# Reading a Nanobody Interface on a Bacterial Transcriptional Repressor, Step by Step

The target is a transcriptional repressor from a Planctomycetota bacterium, a protein that turns down the expression of genes; the sequence below may be only one domain of it.

Target sequence: MHPQFGPPSSKCVRDCKRIRSDLESPVMRKTRQREAILAVLSGERRPLTPTEIVGLADQAVPGINLATVYRNLKLLAETGQVISVECFGQTARYEVAGLDHHHHFLCEDCDRLFDLPGCVEDFESIAPRGFEVRRHHVQLAGRCDECAAG

The site combines a helical stretch (Thr51 to Leu66), a strand segment (Leu106 to Arg112, with a loop at 108 to 110) and a few residues near the end of the chain, including Arg143, Glu146 and Cys147. It is rich in acidic side chains, notably Asp58, Glu108, Asp109 and Asp111, with greasier ground around Val54 and Leu56.

The binder is a nanobody, which meets its target through three loops: CDR1, CDR2 and CDR3. Its residues are numbered sequentially along the chain.

Starting binder sequence: QVQLQESGGGLVQAGGSLRLSCAASGRTDIILRMGWFRKAPGKEREFVAAINLENGRTYYADSVKGRFAFSRDNAKNTVYLQMNSLKPEDTAVYYCVASLLPKRRYSSEGAYDYWGQGTQVTVSS

Predicted structure:
């Protein structure tokens, strides 16, 4: 089970927007492009950079380019179907919206960003007495299991 | 979809320097990571160095740390490997590599989708 980030389900906050469209000639292509991007994000189950999305979506929509991915991500974000994730001051990554509260882990060896299940258990204990924690954001970095095993 | 062309190899005396270049063409907009492997006679191909093109992070094999360094030209389609304090054991064919997806550790040959034809570096005693 993968507890995922969702707007206001807990103390975590995200950048969010979503979009859609379709038709036979250019619009059927746009629908296929949008579906391929969503399928990539759903299948990878982690936040992806636009470059990663292009590379993965190219198999379903050969020749899809970065400008097309950016346009579709903007549309999908405006309709709330994807959200952006910022980590360590790097290029924003995108994941499907509607996920439960979760945190992120950057593998410094393979450059993948992973969703971490759950919430850190005791943020109240590190806040001064009488402070109310309303939200938090946790990002970890290191080496994922595949890179550690190799 | 992506073509890689190495240059800058040659003959140099031990202690000298060379700068390798790798120019990418084709679908350069989707390249995530570029790097170098080398093949010496009688040895397996080995990882030398890599750079993530989105965040600038660099990785080096232990045998070259402190001696080799990446840089990029402002065109972004070319990376350079500055090789200093060269040793005879650095003699090899150097291959430029590129990855479209972060699917393996940076030092794994399987992490890279495209390979150049190689450029010879010979370090004489």
């Amino acid at each position: 089970m993968h507890p995922q980030f969702g707007p206001p389900s807990s103390k975590c906050v995200r950048d969010c927007k979503r979009i859609r469209s379709d038709l036979e000639s250019p619009v059927m292509r746009k629908t296929r492009q949008r579906e391929a991007i969503l399928a990539v994000l759903s299948g990878e189950r982690r936040p992806l950079t636009p470059t990663e999305i292009v590379g993965l979506a190219d198999q379903a929509v050969p020749g899809i380019n970065l400008a097309t991915v950016y346009r579709n991500l903007k549309l999908l974000a405006e309709t709330g179907q994807v959200i952006s994730v910022e980590c360590f001051g790097q290029t924003a990554r995108y994941e499907v919206a509607g996920l439960d509260h979760h945190h992120h882990f950057l593998c410094e060896d393979c450059d993948r960003l992973f969703d971490l299940p759950g919430c850190v258990e005791d943020f109240e204990s590190i806040a001064p007495r009488g402070f109310e924690v309303r939200r938090h954001h946790v990002q970890l970095a290191g080496r994922c299991d595949e890179c550690a095993a190799g | 979809q992506v073509q890689l062309q190495e240059s800058g190899g040659g003959l140099v005396q031990a202690g000298g320097s060379l700068r390798l270049s790798c120019a990418a063409s084709g679908r350069t907009d989707i390249i995530l990571r570029m790097g170098w492997f080398r093949k010496a006679p009688g040895k397996e191909r080995e990882f030398v160095a890599a750079i993530n093109l989105e965040n600038g992070r660099t990785y080096y094999a232990d045998s070259v740390k402190g001696r080799f360094a990446f840089s990029r030209d402002n065109a972004k389609n070319t990376v350079y490997l500055q090789m200093n304090s060269l040793k005879p054991e650095d003699t090899a064919v150097y291959y430029c590599v590129a990855s479209l997806l972060p699917k393996r550790r940076y030092s794994s040959e399987g992490a890279y989708d495209y390979w150049g034809q190689g450029t010879q570096v010979t370090v004489s005693s």

All structures and outcomes here are computed, not measured: they express how good an interface is predicted to be, and no experiment stands behind them.

At the start, binder Arg27 pairs with target Asp58, Arg33 and Arg57 with Asp111, and Arg105 with Asp109. Binder Glu54 hydrogen-bonds to Thr51, and Tyr59 to Asp111 and the backbone of Glu108.

## Step 1: N55S, L100V and R104G

Binder Asn55, in CDR2, packs against target Gln90. In CDR3, Leu100 has no lasting contact and Arg104 only grazes Cys110. What happens when all three become smaller, as Ser, Val and Gly?

The triple mutant is more likely to bind, by the model, and becomes the running best. Ser55 lightly touches Gln90 and Asp111, Val100 still contacts nothing, and Gly104 sits loosely near Cys110, Arg112, Glu146 and Cys147. Elsewhere, binder Leu32 now packs on Thr51 and Glu52, and Arg57 adds a salt bridge with Glu108, while Arg33 loses its own with Asp111. Trimming a bulky Arg to Gly may let the loop settle more closely, but the three mutations are not separated.

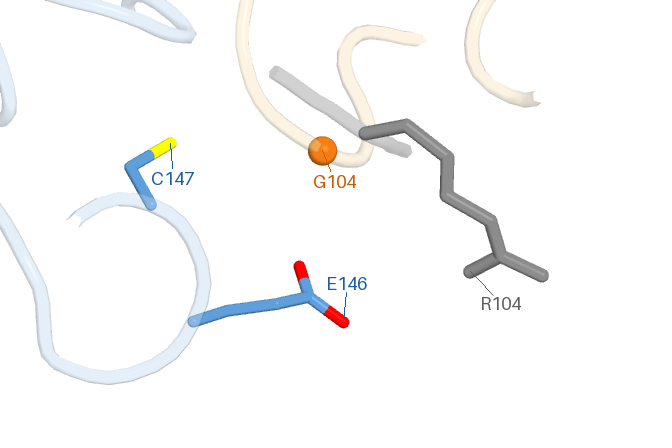
Close-up of R104G near target residues Glu146 and Cys147, with the old side chain in gray, the new one in orange and the target's residues in blue. Here and below, any dashes link polar atoms that lie close in one sampled model; the discussion ignores those that don't recur across predictions.

## Step 2: I30T and E54K

In the running best, binder Ile30 of CDR1 packs on target Val54 and Gly55. Glu54 of CDR2 hydrogen-bonds to Thr49 and Thr51 and packs against both. Can a small polar Thr and a positive Lys take over?

This pair is predicted to be strongly harmful, so the running best stands. The model finds no placement it trusts for the variant, which leaves no new contacts to read. Reversing the charge at position 54 plausibly upsets the contacts with the two threonines, though I30T could share the blame.

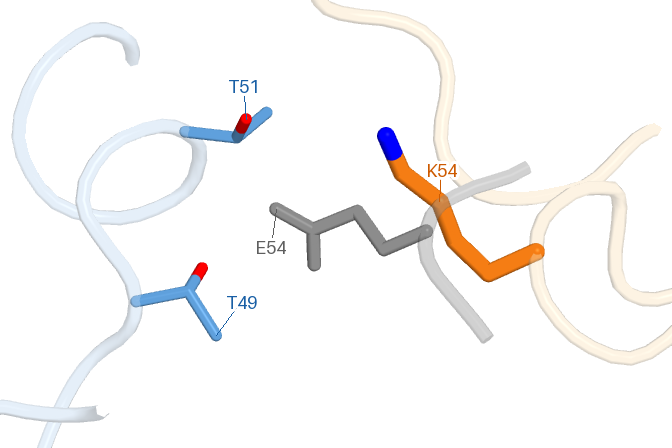
Close-up of E54K beside target residues Thr49 and Thr51.

## Step 3: E54T and R57K

Glu54 changes again, this time to Thr. Alongside it, binder Arg57, which packs on target Glu108 and forms salt bridges with Glu108 and Asp111, becomes Lys. Is keeping a positive charge at 57 enough?

By the model, the double mutant is far less likely to bind, and it is set aside. Thr54 abandons Thr49 and Thr51 for Thr91, packing there and hydrogen-bonding through its own backbone. Lys57 makes only slight contact with Glu108 and Asp111, and Tyr59 no longer packs on Glu108. Thr is shorter than Glu and uncharged, which may be why the old contacts are not replaced; the share owed to R57K is unknown.

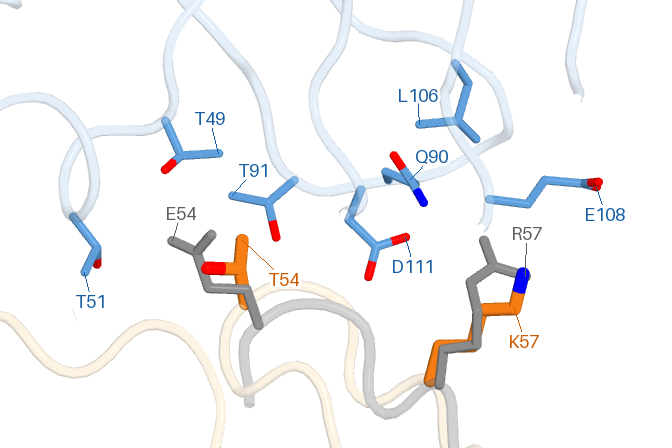
Close-up of E54T and R57K with target residues including Thr49, Thr51, Thr91, Glu108 and Asp111.

## Step 4: R57Y

Now Arg57 changes alone, to Tyr. The mutation exchanges a positive charge facing target Glu108 and Asp111 for an aromatic ring. Does the ring compensate?

Binding is predicted to be impaired, plainly though not drastically, and the running best is unchanged. Tyr57 merely brushes Gln90, and both salt bridges are gone. Ile30 also stops packing on Gly55, and Tyr59 on Glu108. The likely reason is charge: Tyr is neutral and cannot pair with the two acids.

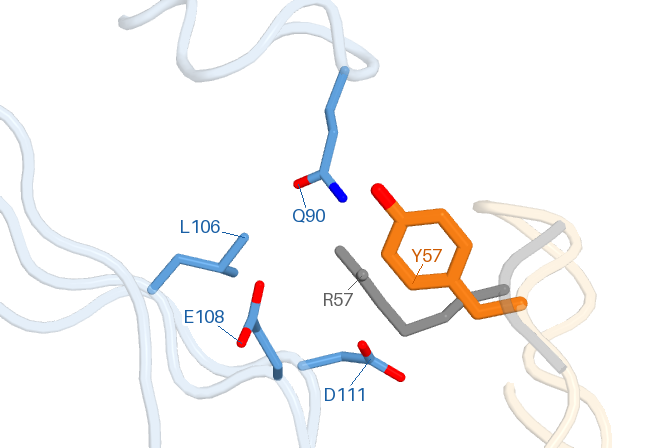
Close-up of R57Y with target residues Gln90, Leu106, Glu108 and Asp111.

## Step 5: R27Y, D29T and R105Y

Binder Arg27, in CDR1, forms a salt bridge with target Asp58 and hydrogen-bonds to the backbone of Ile64. Nearby Asp29 lightly touches several residues between Thr51 and Leu66. In CDR3, Arg105 forms a salt bridge with Asp109 and packs on it and on Cys147, despite the like charge of Arg143 close by. How does the interface fare with Tyr, Thr and Tyr in their places?

The change is predicted to be severely harmful, and the running best remains. No reliable placement emerges, so the fate of each contact is unknown. Two positive charges that faced acidic residues have disappeared, a reasonable explanation that still cannot assign blame among the three mutations.

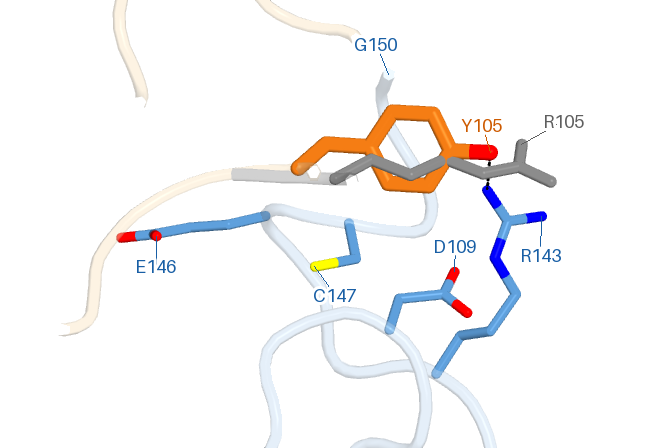
Close-up of R105Y with target residues Asp109, Arg143, Glu146, Cys147 and Gly150.

## Step 6: L32G

Binder Leu32, in CDR1, packs on target Thr51 and Glu52. Gly has no side chain to pack with. How much does the interface depend on this Leu?

Very little, it seems: the mutation is predicted to be harmless, neither better nor worse, and the running best is kept. Gly32 just grazes Thr51, and Ile30 loses its packing on Gly55. Since the contact with Glu52 vanishes without a predicted cost, Leu32 probably contributes only modestly.

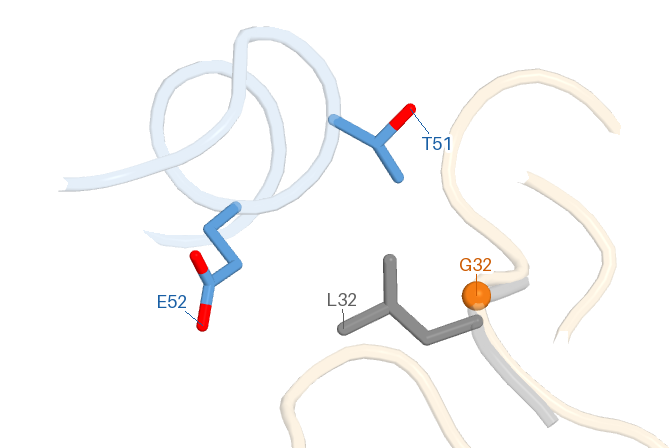
Close-up of L32G beside target residues Thr51 and Glu52.

## Step 7: E54D, S55N and A111S

Position 54 now keeps its negative charge but loses some length, going from Glu to Asp. Ser55, which lightly touches target Gln90 and Asp111, returns to Asn, and Ala111, a CDR3 residue without steady contacts, becomes Ser. What does the combination do?

The prediction barely moves, so the running best stays. Asp54 still hydrogen-bonds to Thr49 and Thr51 and packs on both, adding a backbone hydrogen bond to Thr91. Asn55 touches the target as lightly as Ser did, Ser111 touches nothing, and Tyr59 gives up its packing on Glu108. The shared negative charge of Asp and Glu probably explains why the threonine contacts persist.

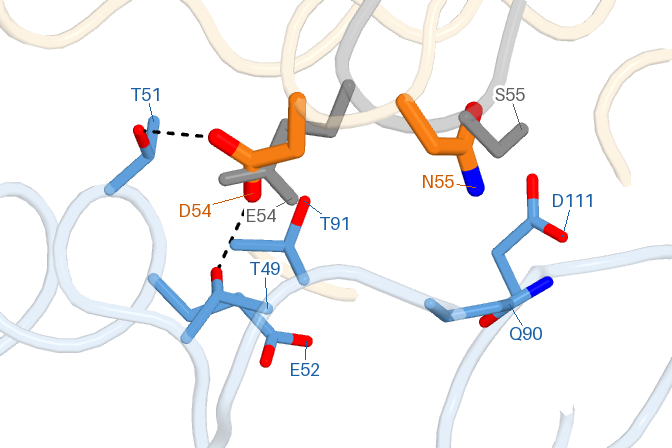
Close-up of E54D and S55N with target residues including Thr49, Thr51, Gln90, Thr91 and Asp111.

## Step 8: E54D

Here E54D stands alone, with Ser55 and Ala111 left in place. The question is whether the shorter acid, facing target Thr49 and Thr51, behaves differently without its former companions.

It does: the single mutation is predicted to improve binding and gives a new running best. Asp54 keeps its hydrogen bonds to Thr49 and Thr51 but packs only on Thr49. These contacts do not themselves account for the gain; a shorter acid may simply fit better. Set beside step 7, the result suggests that S55N, A111S or both offset the benefit, without showing which.

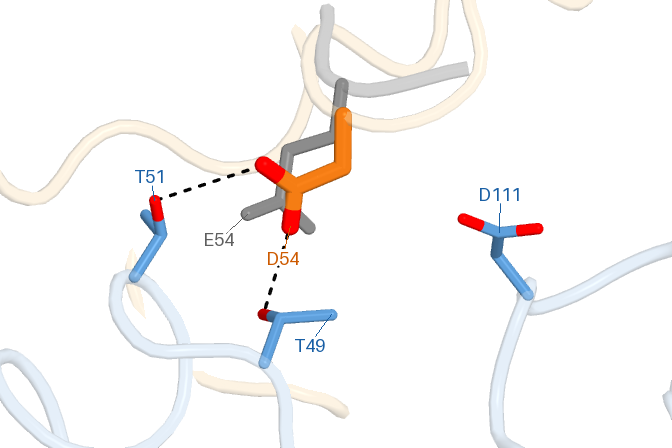
Close-up of E54D with target residues Thr49, Thr51 and Asp111.

## Step 9: R27L, Y59R and Y106H

Binder Arg27 pairs with target Asp58, packs on Gly63 and hydrogen-bonds to the backbone of Ile64. Tyr59, in CDR2, packs on Glu108 and Asp109 and hydrogen-bonds to the backbone of Glu108. Tyr106, in CDR3, packs on Asp109. Can Leu, Arg and His stand in for them?

By the model, this variant is much less likely to bind, and the running best holds. Its placement is too uncertain to yield contacts. Leu has no charge to offer Asp58, which may matter, but with three contact residues changed at once the cause stays open.

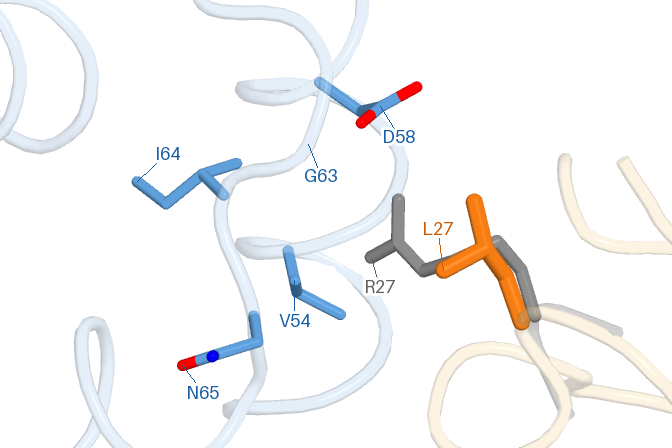
Close-up of R27L, the variant laid onto the earlier design's pose, with target residues Val54, Asp58, Gly63, Ile64 and Asn65.

## Step 10: R33T, D54N and Y106F

Binder Arg33, in CDR1, now makes only slight contact with target Asp109 and Cys110. Asp54 holds Thr49 and Thr51, and Tyr106 packs on Asp109. Is the interface still sound with Thr, the neutral Asn and the hydroxyl-free Phe?

The trio is predicted to impair binding badly and is not kept. Thr33 has no steady contact. Asn54 hydrogen-bonds to Thr91 and Asp111 instead of the two threonines, while Phe106 still packs on Asp109. Arg105 loses both its packing and its salt bridge with Asp109. The missing negative charge at 54 may explain the shift there, but no single mutation can be held responsible.

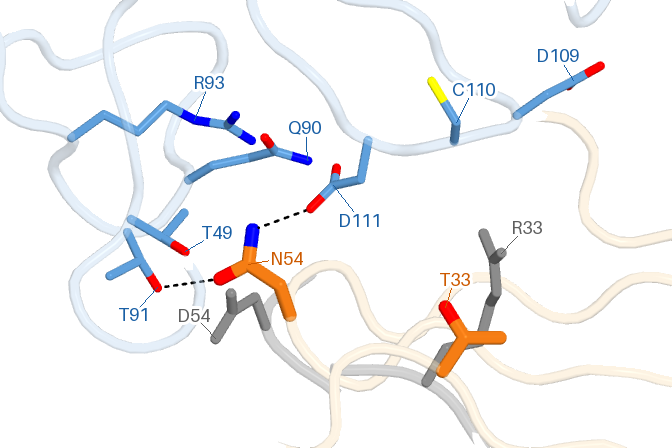
Close-up of D54N and R33T with target residues including Thr49, Thr91, Asp109, Cys110 and Asp111.

## Step 11: K103R

Binder Lys103, in CDR3, has no steady contact with the target. Arg carries the same positive charge on a different head group. Does the exchange register at all?

Hardly: the outcome is level with the running best, which is retained. Arg103 finds no steady contact either. A like-charged swap at a position away from the target would be expected to matter little.

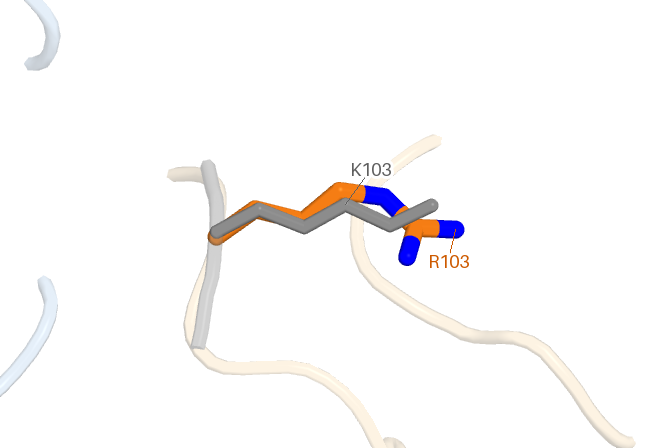
Close-up of K103R, where no target residue is close enough to be drawn.

## Step 12: I30S and Y106L

Binder Ile30 packs on target Val54 and Gly55, and Tyr106 on Asp109. Ser is small and polar; Leu is greasy but not aromatic. What becomes of the two contacts?

Overall, the pair is predicted to be harmless, and the running best does not change. Ser30 only skims Thr51, Val54 and Gly55, whereas Leu106 still packs on Asp109. Asp29 gains packing on Leu66, Gly104 a backbone hydrogen bond to Glu146, and Arg105 packing on Gly150. In exchange, Arg57 loses its salt bridge with Glu108, and Arg105 its packing and salt bridge with Asp109. Gains and losses may roughly cancel.

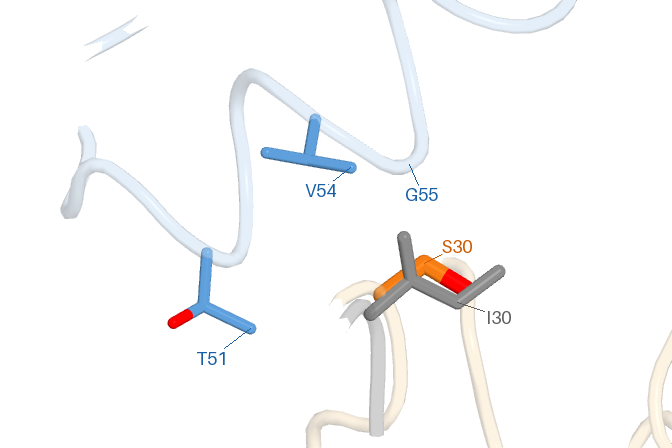
Close-up of I30S with target residues Thr51, Val54 and Gly55.

## Step 13: S55D and Y59S

Binder Ser55 lightly touches target Gln90 and Asp111. Tyr59 packs on Glu108 and Asp109 and hydrogen-bonds to the backbone of Glu108. What follows from an added negative charge at 55 and a much smaller side chain at 59?

The double mutant is less likely to bind, by the model, so the running best survives. Asp55 gains a hydrogen bond to Gln90, but Ser59 has no steady contact. Arg33 regains a salt bridge with Asp111, Arg57 trades its salt bridge with Glu108 for a hydrogen bond to that residue's backbone, and Leu101 packs on Leu56. Meanwhile Asn52 stops packing on Asp111, and Asp54 on Thr49. Ser is probably too small to replace the Tyr ring, though S55D may also contribute.

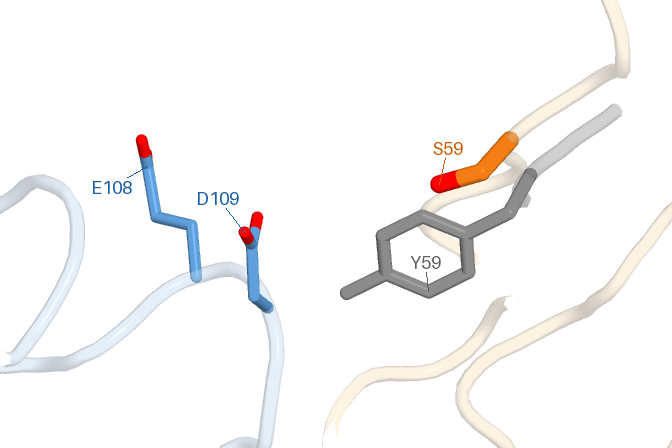
Close-up of Y59S beside target residues Glu108 and Asp109.

## Step 14: N52R

Binder Asn52, in CDR2, packs on target Asp111. Arg is longer and positively charged, in a neighborhood with several acids. Does it strengthen the interface?

No clear change is predicted, and the running best stays put. Arg52 packs on Glu52 and Asp111, forms a salt bridge with Glu52, and hydrogen-bonds to the backbone of Cys110 and Asp111. It also lies near the like-charged Arg93, while Ile30 loses its packing on Gly55 and Asp54 its hydrogen bond to Thr51. Those costs may offset the new contacts.

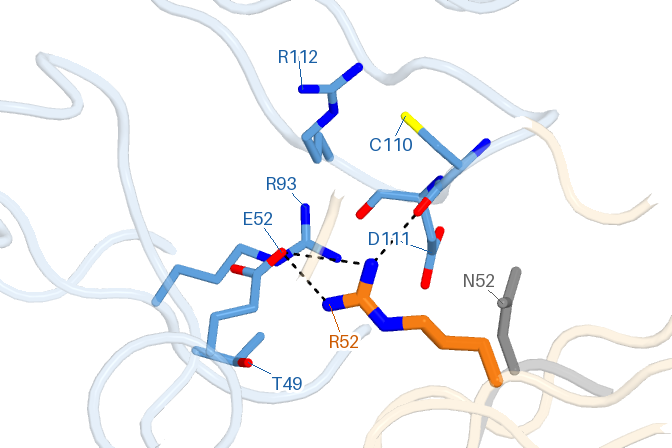
Close-up of N52R with target residues including Glu52, Arg93, Cys110 and Asp111.

## Step 15: I30M and P102I

Binder Ile30 packs on target Val54 and Gly55. Pro102, in CDR3, packs on Glu52, Leu56 and Arg112. How do two other hydrophobic side chains, Met and Ile, fare here?

Together they are predicted to be helpful, and the double mutant becomes the running best. Met30 packs on Gly55 and Asp58; Ile102 packs on Cys110 and Arg112. Asn52 and Tyr59 gain hydrogen bonds to the backbone of Asp109, and Arg57 gains one to that of Glu108. Against this, Arg57 loses its salt bridge with Glu108 and Arg105 its packing on Asp109. Met's flexible, unbranched chain may adapt well to the surface, but the gain cannot be divided between the two mutations.

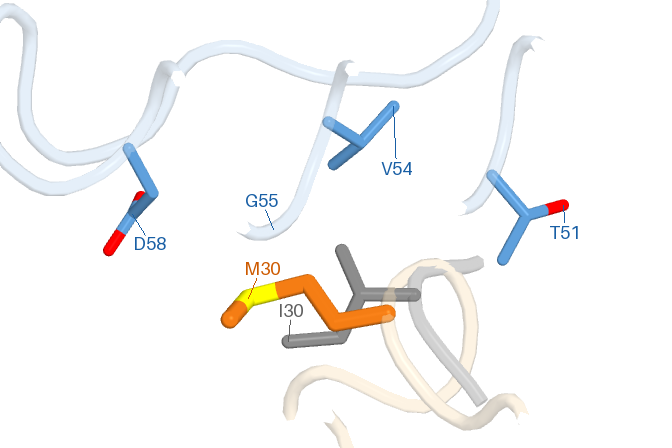
Close-up of I30M with target residues Thr51, Val54, Gly55 and Asp58.

## The design that results

The overall best is the step 15 design, carrying I30M, E54D, N55S, L100V, P102I and R104G. It is predicted to be much more likely to bind than the start, though confidence in its modelled interface is only moderate.

Final binder sequence: QVQLQESGGGLVQAGGSLRLSCAASGRTDMILRMGWFRKAPGKEREFVAAINLDSGRTYYADSVKGRFAFSRDNAKNTVYLQMNSLKPEDTAVYYCVASVLIKGRYSSEGAYDYWGQGTQVTVSS

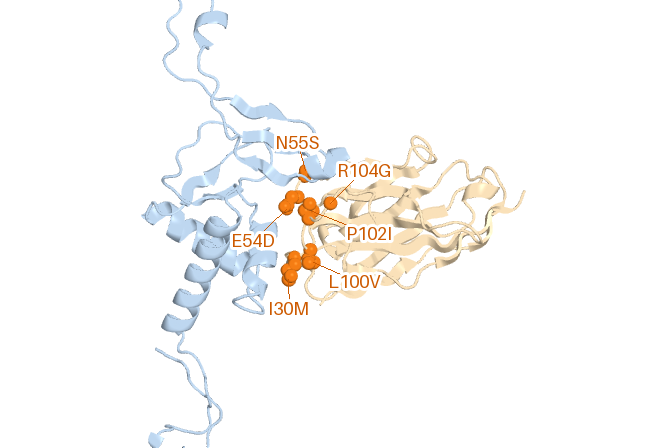
The whole final complex, with the target in pale blue, the binder in pale orange and the side chains that differ from the start as orange spheres.

## What this target wants from a binder

The predictions favor positive charge where the target is acidic. Arg57 has the clearest support, because Tyr alone weakens the prediction; Lys fared badly too, but alongside E54T. Arg27 facing Asp58 and Arg105 facing Asp109 look worth keeping, although their replacements were only tested in groups.

Position 54 favors a short acid: Asp beats Glu in a direct comparison. Lys, Thr and Asn all appear in strongly disfavored combinations, so losing the negative charge looks risky. Position 59 appears to favor Tyr, with Ser and Arg both appearing in disfavored groups.

Hydrophobic side chains suit positions 30 and 102, where Met and Ile arrived together in the best design. Position 30 is not strict, however, since Ser with Y106L was neutral. Position 106 accepts Leu in that same pair, so an aromatic ring is not clearly required there. Small residues at 55 and 104 belong to a favorable trio, without individual proof.

Leu32, Asn52 and Lys103 tolerated the single changes tried, making them lower priorities. Above all, the predictions advise against removing several charged or contact-making residues at once, and against assuming that an extra contact, such as those of Arg52, brings a better interface.